# Nanobody substitutions against a nuclear transport factor 2 family protein

The target is a nuclear transport factor 2 family protein from Bacteroidota.

Target sequence: MATNTHLLKKISEEFAKGNLEFSRDYLADDVKWSILGNDTIIGKEQVLEVSKMLQLQSFPVITIKNVVSEGDFVIVESTGEAKTKNGKPYNQTYCDVFWFNNENLQEITTYLDTVLIKEALADS

Starting nanobody, numbered sequentially rather than by an antibody scheme: QVQLQESGGGLVQSGGSLRLSCAASRNDARIYEMGWYRQAPGNQRELVASINMLGFTKYVDSVKGRFTISRDIAENTVYLQMNSLNPEDTAVYYCKGLILYREKLNHYWGKGTQVTVSS

The two are predicted to dock like this:
Amino acid sequence: MATNTHLLKKISEEFAKGNLEFSRDYLADDVKWSILGNDTIIGKEQVLEVSKMLQLQSFPVITIKNVVSEGDFVIVESTGEAKTKNGKPYNQTYCDVFWFNNENLQEITTYLDTVLIKEALADS
Amino acid sequence: QVQLQESGGGLVQSGGSLRLSCAASRNDARIYEMGWYRQAPGNQRELVASINMLGFTKYVDSVKGRFTISRDIAENTVYLQMNSLNPEDTAVYYCKGLILYREKLNHYWGKGTQVTVSS
């Protein structure tokens, strides 16, 4: 099957920005999301719930920096802006690797700055 | 399996304080979010406060400034400090966790602890 690069990039960008109503229809039922060190989350509803919590509730402003695609892979580099409970800036950077089976998002791997997470937990 | 156990409920006079605790039974479980919900007789269960794994908190408007949610990561425990209590805070308080254990992410509920605020 021919790869629809534009659609795959759109799905990836919308997921990275937290637009879950757009992305929901493209998640495989058994999608895998590897984040936060070696955490692996399996399942469409579980991925949506964690994405809502980590992205929308924690980082209301997410900016796409770069999007690169090759074959069934899309890589999105982005930043998330937030503040800790003490009002200090908390700005995260992301690299998300998306792998598609046709037009279904099947695997997501997120790389991020774990030192920033450790510091945010210390303020809580 | 993962179990949540609440403690710290009881009877208190209006204006008083209570501190609720919710402990997860497994120290190898990864807690993504913990929250407190309450249910008064005849009402639906409502969110009171939550804290996620990044330390971000949410509160229902009626408790802002009076209640504080916090966590002890080492003890896998979440606390709700409730100050300036009034009779409208009377309810059964439940903790709810979004917890990753053995590669499965699930919601877990505690059994609840009664909080009664007398006039």
């Amino acid at each position: 099957m021919a790869t629809n690069t534009h659609l795959l990039k759109k799905i990836s960008e919308e997921f990275a920005k937290g637009n879950l109503e757009f992305s929901r229809d493209y998640l495989a039922d058994d999608v895998k999301w590897s984040i936060l060190g070696n955490d692996t989350i399996i399942g469409k509803e579980q991925v949506l719930e964690v994405s809502k919590m980590l992205q929308l509730q924690s980082f209301p402003v997410i900016t796409i920096k770069n999007v690169v695609s090759e074959g069934d892979f899309v890589i999105v580099e982005s930043t998330g802006e937030a503040k800790t409970k003490n009002g200090k800036p908390y700005n995260q950077t992301y690299c998300d690797v998306f792998w598609f089976n046709n037009e279904n998002l099947q695997e997501i791997t997120t790389y991020l700055d774990t030192v920033l997470i450790k510091e945010a937990l210390a303020d809580s | 399996q993962v179990q949540l156990q609440e403690s710290g409920g009881g009877l208190v006079q209006s204006g008083g304080s209570l501190r609720l605790s919710c402990a997860a039974s497994r120290n190898d479980a990864r807690i993504y979010e913990m929250g407190w919900y309450r249910q008064a007789p005849g009402n639906q269960r409502e969110l009171v406060a939550s804290i996620n794994m990044l330390g971000f908190t949410k509160y229902v408007d009626s408790v802002k400034g009076r209640f504080t949610i916090s966590r002890d990561i080492a003890e896998n425990t979440v606390y709700l400090q409730m100050n300036s209590l009034n009779p409208e805070d009377t309810a059964v308080y439940y903790c709810k966790g979004l917890i990753l254990y053995r590669e499965k992410l699930n919601h877990y509920w505690g059994k609840g602890t009664q909080v009664t605020v007398s006039s």

Every structure and effect described here is computed by prediction, not measured.

## N52H

The candidate N52H, in CDR2, is predicted to be severely damaging. The binder's Asn52 rests against target Met53 and hydrogen-bonds to target Ser58, but with histidine the model finds no reliable binding arrangement. The ring may be too bulky for a site that suits a short polar side chain.

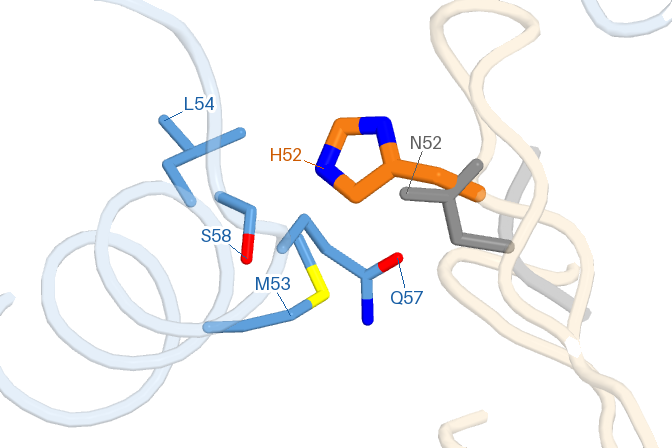
N52H near target Met53, Gln57 and Ser58, with the old side chain in gray, the new one in orange and target residues in blue. Here and below, any dashes link polar atoms that lie close in one sampled model; only those that persist from model to model count as bonds in the text.

## L105T

With L105T in CDR3, the modelled interaction gets much weaker. The binder's Leu105 lies against Gln46 on a target helix, whereas the threonine candidate cannot be placed with confidence. Threonine is shorter and more polar, so it probably cannot cover the same surface.

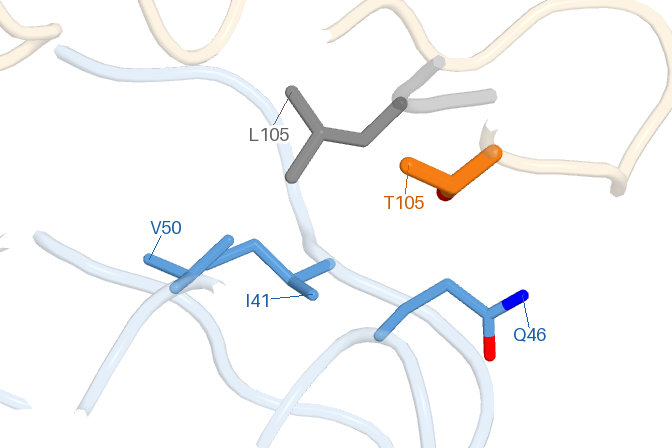
L105T beside target Ile41, Gln46 and Val50.

## Y32S

Y32S, in CDR1, makes the nanobody far less likely to bind, by the model. The binder's Tyr32 hydrogen-bonds to target Asp39 and sits against target Ile41, Val50 and Met53. With serine, the docking becomes uncertain. Serine keeps a hydroxyl but lacks the ring, which suggests that this hydrophobic patch needs a sizeable side chain over it.

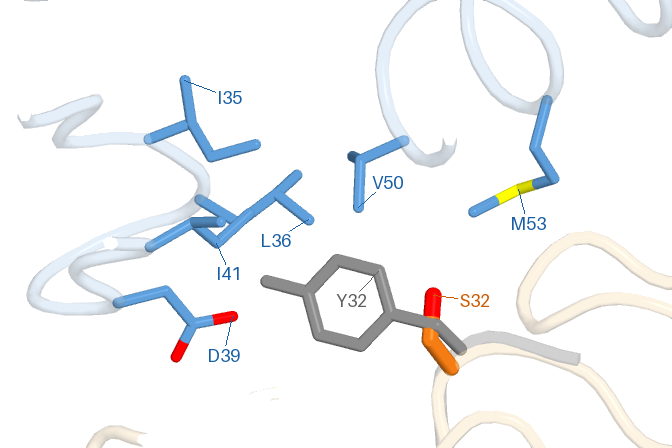
Y32S, overlaid on the earlier pose, with target Asp39, Ile41, Val50 and Met53.

## L54F

The CDR2 substitution L54F is predicted to be tolerated, with no clear gain. The binder's Leu54 contacts the target's own Leu54 and Ile117. Phenylalanine keeps these partners and reaches target Leu36. Elsewhere, binder Glu33 and Ser50 gain hydrogen bonds to target Gln57, while binder Met53 loses touch with target Leu54. The site appears to accept a larger hydrophobic group without rewarding it, and the starting design remains the running best.

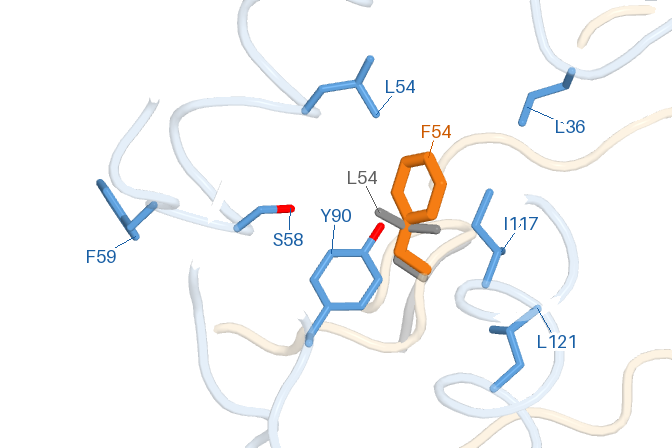
L54F among target Leu36, Leu54 and Ile117.

## M53W

M53W, also in CDR2, weakens the modelled interaction sharply. The binder's Met53 nestles against target Leu36 and Leu54, but tryptophan yields no dependable complex. Its fused rings are hydrophobic, yet they may exceed the space available.

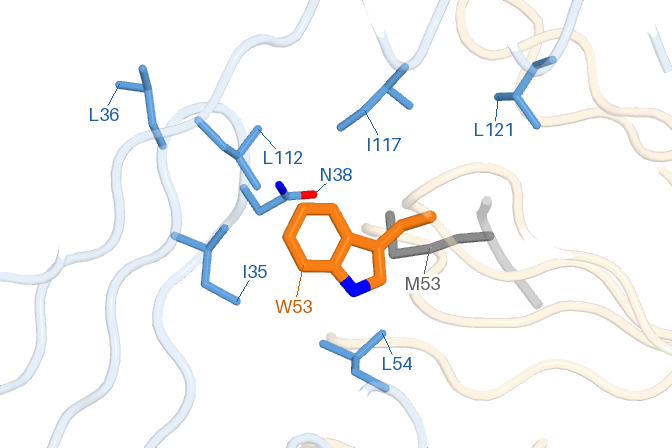
M53W near target Ile35, Leu36 and Leu54.

## N52E

By the model, the candidate N52E is much less likely to bind. Asparagine's contacts with target Met53 and Ser58 give way to an unresolved pose. Glutamate adds length and a negative charge that would be costly to bury. Together with the histidine result, this points to a preference for something compact and neutral.

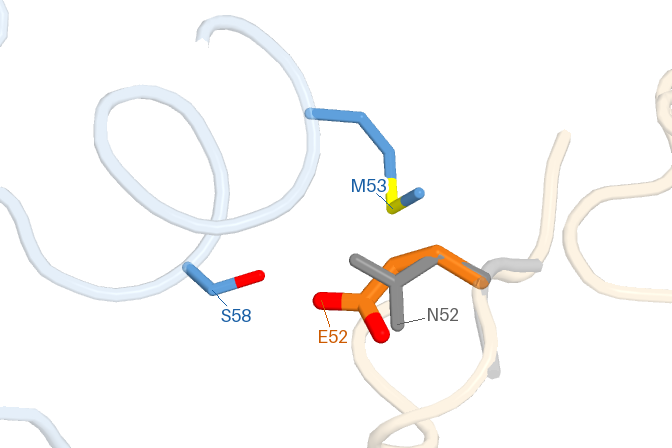
N52E, overlaid on the earlier pose, beside target Met53 and Ser58.

## L54H

L54H is predicted to be damaging. Where leucine meets target Leu54 and Ile117, histidine leaves the model unsure how the proteins fit together. Since phenylalanine is tolerated here, polarity is a likelier cause than size: histidine's ring nitrogens need hydrogen-bond partners that these hydrophobic side chains cannot supply.

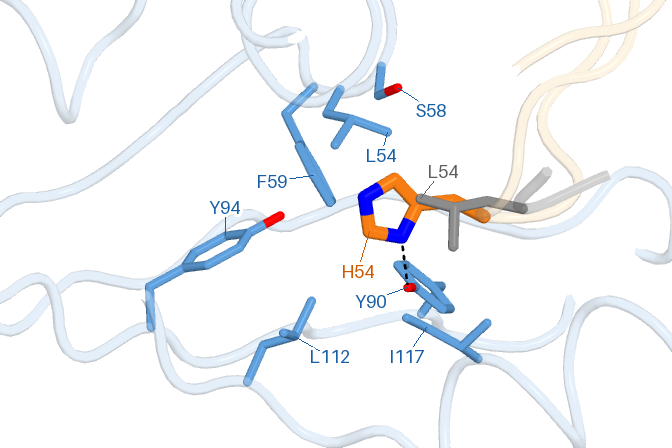
L54H near target Leu54, Tyr90 and Ile117.

## R30Q

With R30Q in CDR1, the modelled interaction gets stronger. The binder's Arg30 lies against target Asp39 and forms a salt bridge with it. Glutamine instead contacts both Asn38 and Asp39 in this target loop and hydrogen-bonds to the Asp39 backbone. Binder Glu33 and Ser50 also gain hydrogen bonds to target Gln57, and binder Ile51 meets target Leu121, although binder Phe56 leaves target Ser58.

Salt bridges exposed to water often contribute little, so a shorter, neutral amide that fits the loop closely may be worth more. R30Q is carried forward in the new running best.

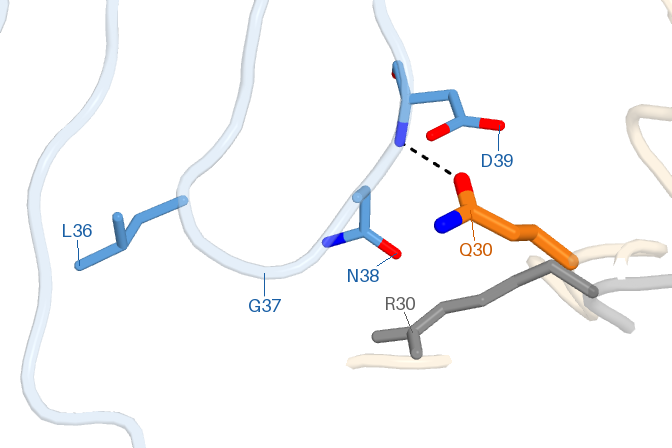
R30Q at the target loop containing Asn38 and Asp39.

## L100S

The CDR3 candidate L100S is less likely to bind than the running best, by the model. The binder's Leu100 leans on target Asp39, which serine only grazes. Hydrogen bonds from binder Thr68 to target Lys85 and from the binder's Glu103 backbone to target Gln46 also disappear. Leucine's reach seems to matter, even beside a charged residue.

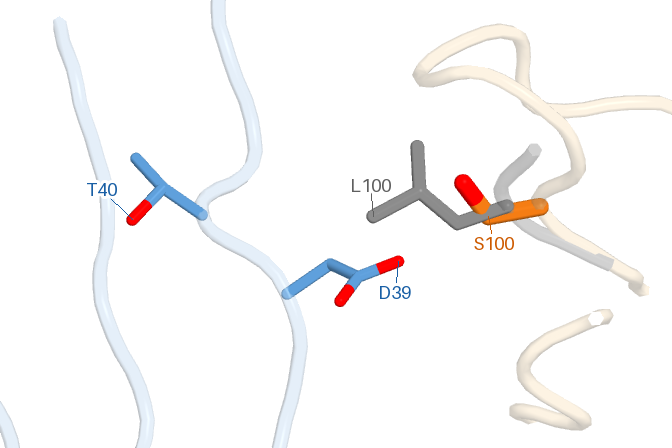
L100S beside target Asp39 and Thr40.

## L98R

L98R, in CDR3, is predicted to be highly damaging. In the running best, binder Leu98 sits against target Met53, and arginine leaves no trustworthy pose. Target Glu49 is nearby, but a long, charged side chain probably suits the methionine surface poorly, whatever attraction the glutamate offers.

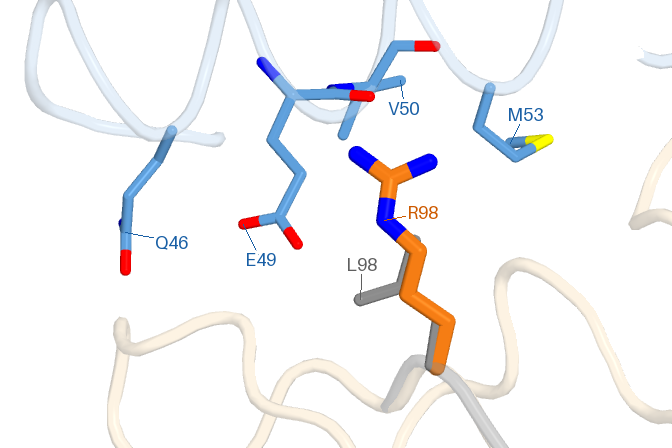
L98R, overlaid on the earlier pose, with target Glu49, Val50 and Met53.

## K104T

The modelled interaction becomes much weaker with K104T in CDR3. Lysine and threonine both merely brush target Gln46, so local contacts do not explain the size of the loss. The visible changes are in CDR2: binder Ser50 and Asn52 lose contacts with target Gln57, and binder Phe56 shifts from target Pro60 to Ser58. An indirect effect on loop positioning is possible.

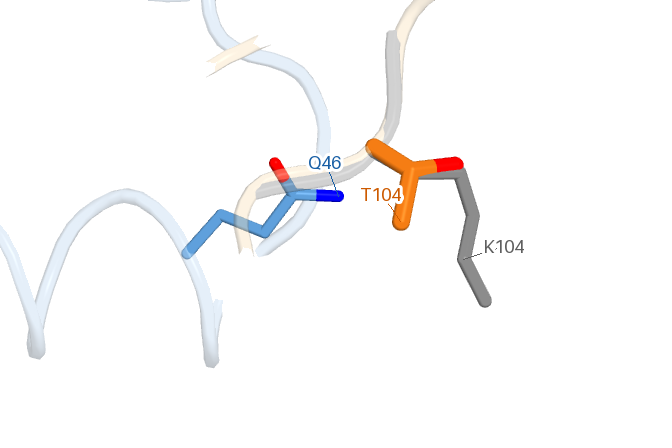
K104T near target Gln46.

## S50T, I51Y, T57I and H107K

This candidate combines S50T, I51Y and T57I in CDR2 with H107K in CDR3, and the set is predicted to be damaging. Binder Ser50 hydrogen-bonds to target Gln57, which threonine hardly reaches. Tyr51 keeps isoleucine's contact with target Leu121, while binder position 57 moves from target Ser124 to Lys85. Lys107 replaces histidine's hydrogen bond to target Glu49 with a salt bridge.

Binder Tyr59 and Thr68 also lose target Lys85, and framework Ile73 loses target Leu121. The new salt bridge apparently does not offset the losses, but no single substitution can be blamed.

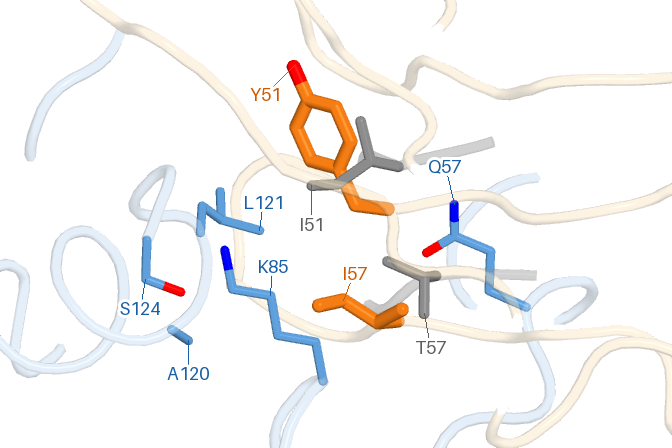
T57I and I51Y with target Gln57, Lys85, Leu121 and Ser124.

## L54Y, F56R, L98V and L100M

Together, L54Y and F56R in CDR2 and L98V and L100M in CDR3 make binding far less likely, by the model. In the running best, binder Leu54 contacts target Leu54 and makes a backbone hydrogen bond to target Tyr90. Binder Phe56 rests on target Pro60, Ala82 and Tyr90, while binder Leu98 and Leu100 meet target Met53 and Asp39, respectively.

The candidate has no reliable pose. Bringing a charge and a hydroxyl into hydrophobic sites is a plausible cause, though the substitutions cannot be separated.

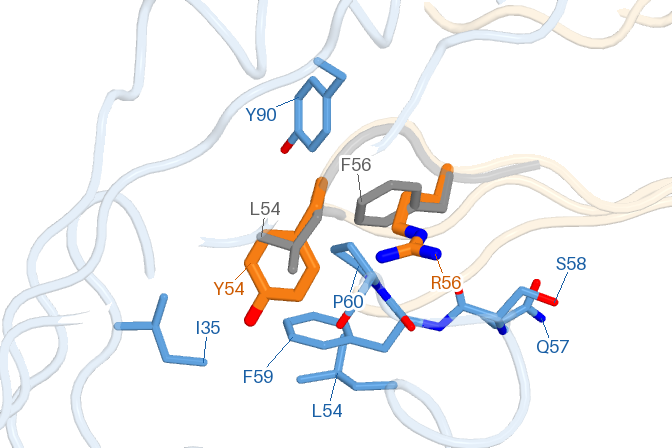
L54Y and F56R, overlaid on the earlier pose, near target Leu54, Pro60 and Tyr90.

## L54F with Gln30 in place

On the current running best, L54F leaves the modelled interaction essentially unchanged. Phenylalanine keeps target Leu54 and adds target Leu112 and Ile117, but gives up the backbone hydrogen bond to target Tyr90. Binder His107 gains packing with target Glu49, while binder Tyr32, Ile51 and Met53 lose contacts with target Asp39, Leu121 and Ile35, respectively. The gains and losses seem to cancel, and leucine stays.

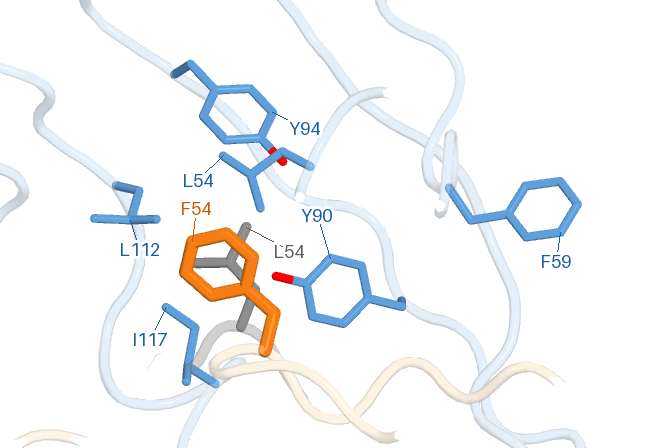
L54F among target Leu54, Tyr90, Leu112 and Ile117.

## M53H

For M53H, the prediction is severe damage. Binder Met53 now rests on Ile35, in a target strand, and histidine produces no settled complex. Histidine is much smaller than tryptophan, so the difficulty here may be its polarity in largely hydrophobic surroundings.

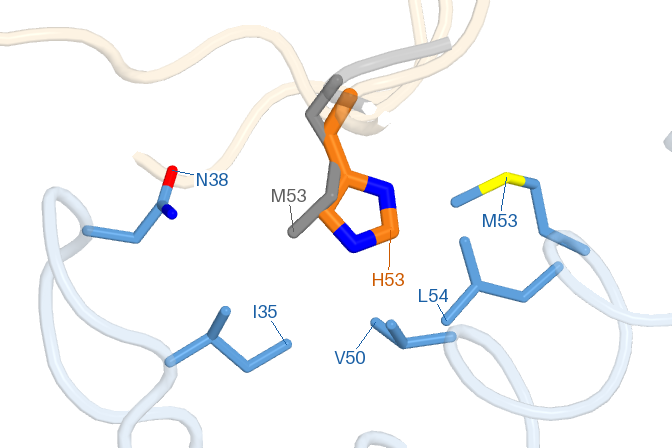
M53H, overlaid on the earlier pose, near target Ile35, Met53 and Leu54.

## M53F

M53F is predicted to be advantageous. Phenylalanine retains methionine's contact with target Ile35 and extends to target Asn38, Met53 and Leu54. This appears to outweigh losing binder Gln30's packing against target Asp39 and binder Thr68's hydrogen bond to target Lys85.

The variants at this position suggest a narrow requirement. Phenylalanine fills more of the site than methionine, without tryptophan's bulk or histidine's polarity. It joins Gln30 in the running best.

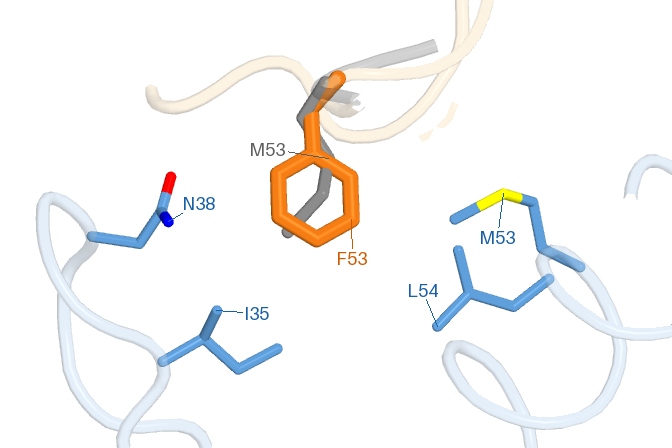
M53F with target Ile35, Asn38, Met53 and Leu54.

## Y32F, M34L, Y59F and H107Y

The modelled interaction gets stronger when Y32F and M34L in CDR1, Y59F in CDR2 and H107Y in CDR3 are made together. Binder Phe32 keeps tyrosine's contacts with target Ile41 and Val50 but loses its hydrogen bond to the target's Asp39 backbone. Binder position 34 has no consistent contact before or after. Phe59 comes to skim target Lys85, and Tyr107 only brushes target Glu49, to which histidine was hydrogen-bonded. Elsewhere, binder Leu100 gains packing with target Asp39, and binder Glu103 with target Ile42.

The contacts do not clearly explain the gain, and no substitution can take individual credit. Set beside Y32S, however, the result suggests that the ring at position 32 matters more than the hydroxyl. The whole set passes into the running best.

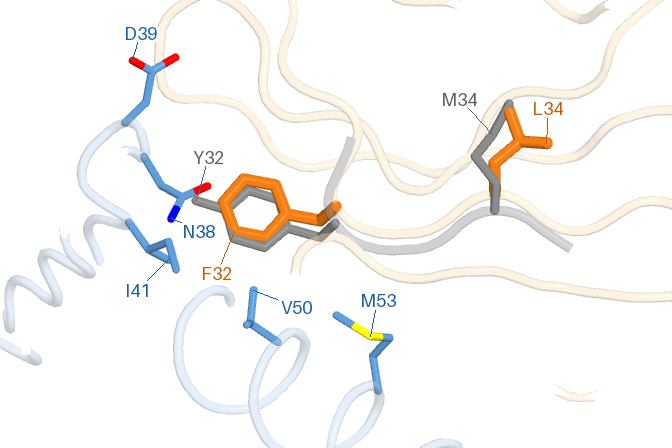
Y32F and M34L with target Asp39, Ile41 and Val50.

## E103G

E103G, in CDR3, is predicted to be tolerated, with little change either way. Glycine loses glutamate's contact with target Ile42 but preserves the backbone hydrogen bond to target Gln46. Binder Asn52 also loses a hydrogen bond to target Gln57. Position 103 may therefore contribute mainly through its backbone. The running best keeps Glu103.

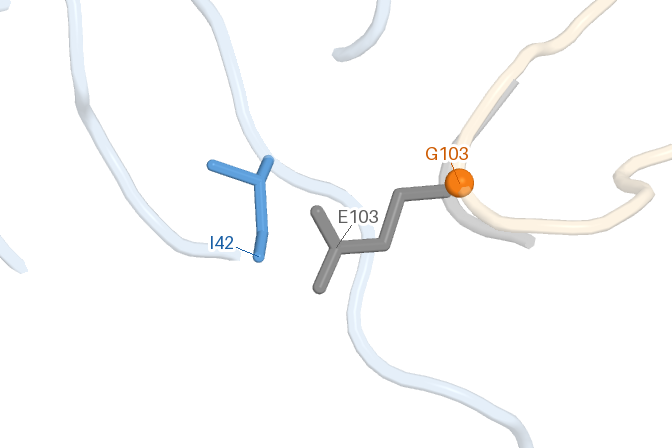
E103G beside target Ile42.

## The final design

The best design overall carries R30Q, Y32F, M34L, M53F, Y59F and H107Y. By the model, it is far more likely to bind than the starting nanobody, and its interface is confidently predicted.

Final sequence: QVQLQESGGGLVQSGGSLRLSCAASRNDAQIFELGWYRQAPGNQRELVASINFLGFTKFVDSVKGRFTISRDIAENTVYLQMNSLNPEDTAVYYCKGLILYREKLNYYWGKGTQVTVSS

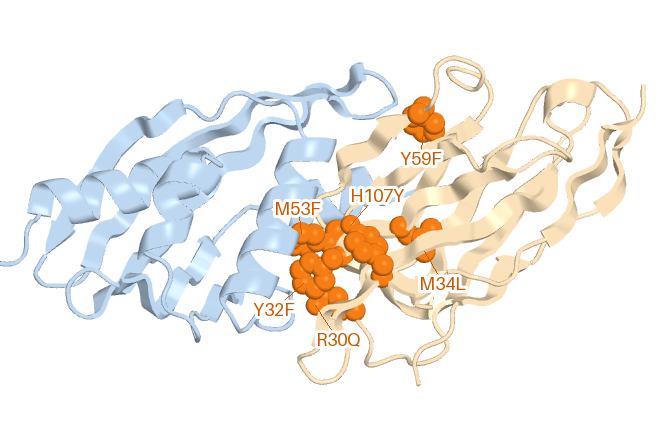
The final complex, with the target in pale blue, the binder in pale orange and side chains that differ from the start as orange spheres.

## What this target wants from a binder

The predictions favor a hydrophobic centre built from CDR1 and CDR2. Binder position 32 suits an aromatic ring over target Ile41 and Val50, and position 53 suits phenylalanine against target Ile35, Asn38 and Met53. Position 54 accepts leucine or phenylalanine against target Leu54. Binder Phe56 covers target Pro60 and Tyr90, although it is never varied alone. In CDR3, leucine is favored at 98, 100 and 105, lying along target Glu49 and Met53, Asp39, and Gln46, respectively.

Around this centre, the model prefers neutral polar groups: Gln30 at the target's Asn38 and Asp39 loop, and a compact Asn52, which joins Ser50 in hydrogen-bonding to target Gln57. Binder Ile51 and framework Arg71 and Ile73 meet target Leu121, though their individual importance is untested.

The predictions argue against histidine at 52, 53 or 54, tryptophan at 53, glutamate at 52, arginine at 98, and small polar residues at 32, 100 or 105. They also favor keeping Lys104 despite its slight contact. Although the target surface carries acidic residues, the favored design relies on close packing and hydrogen bonds rather than salt bridges.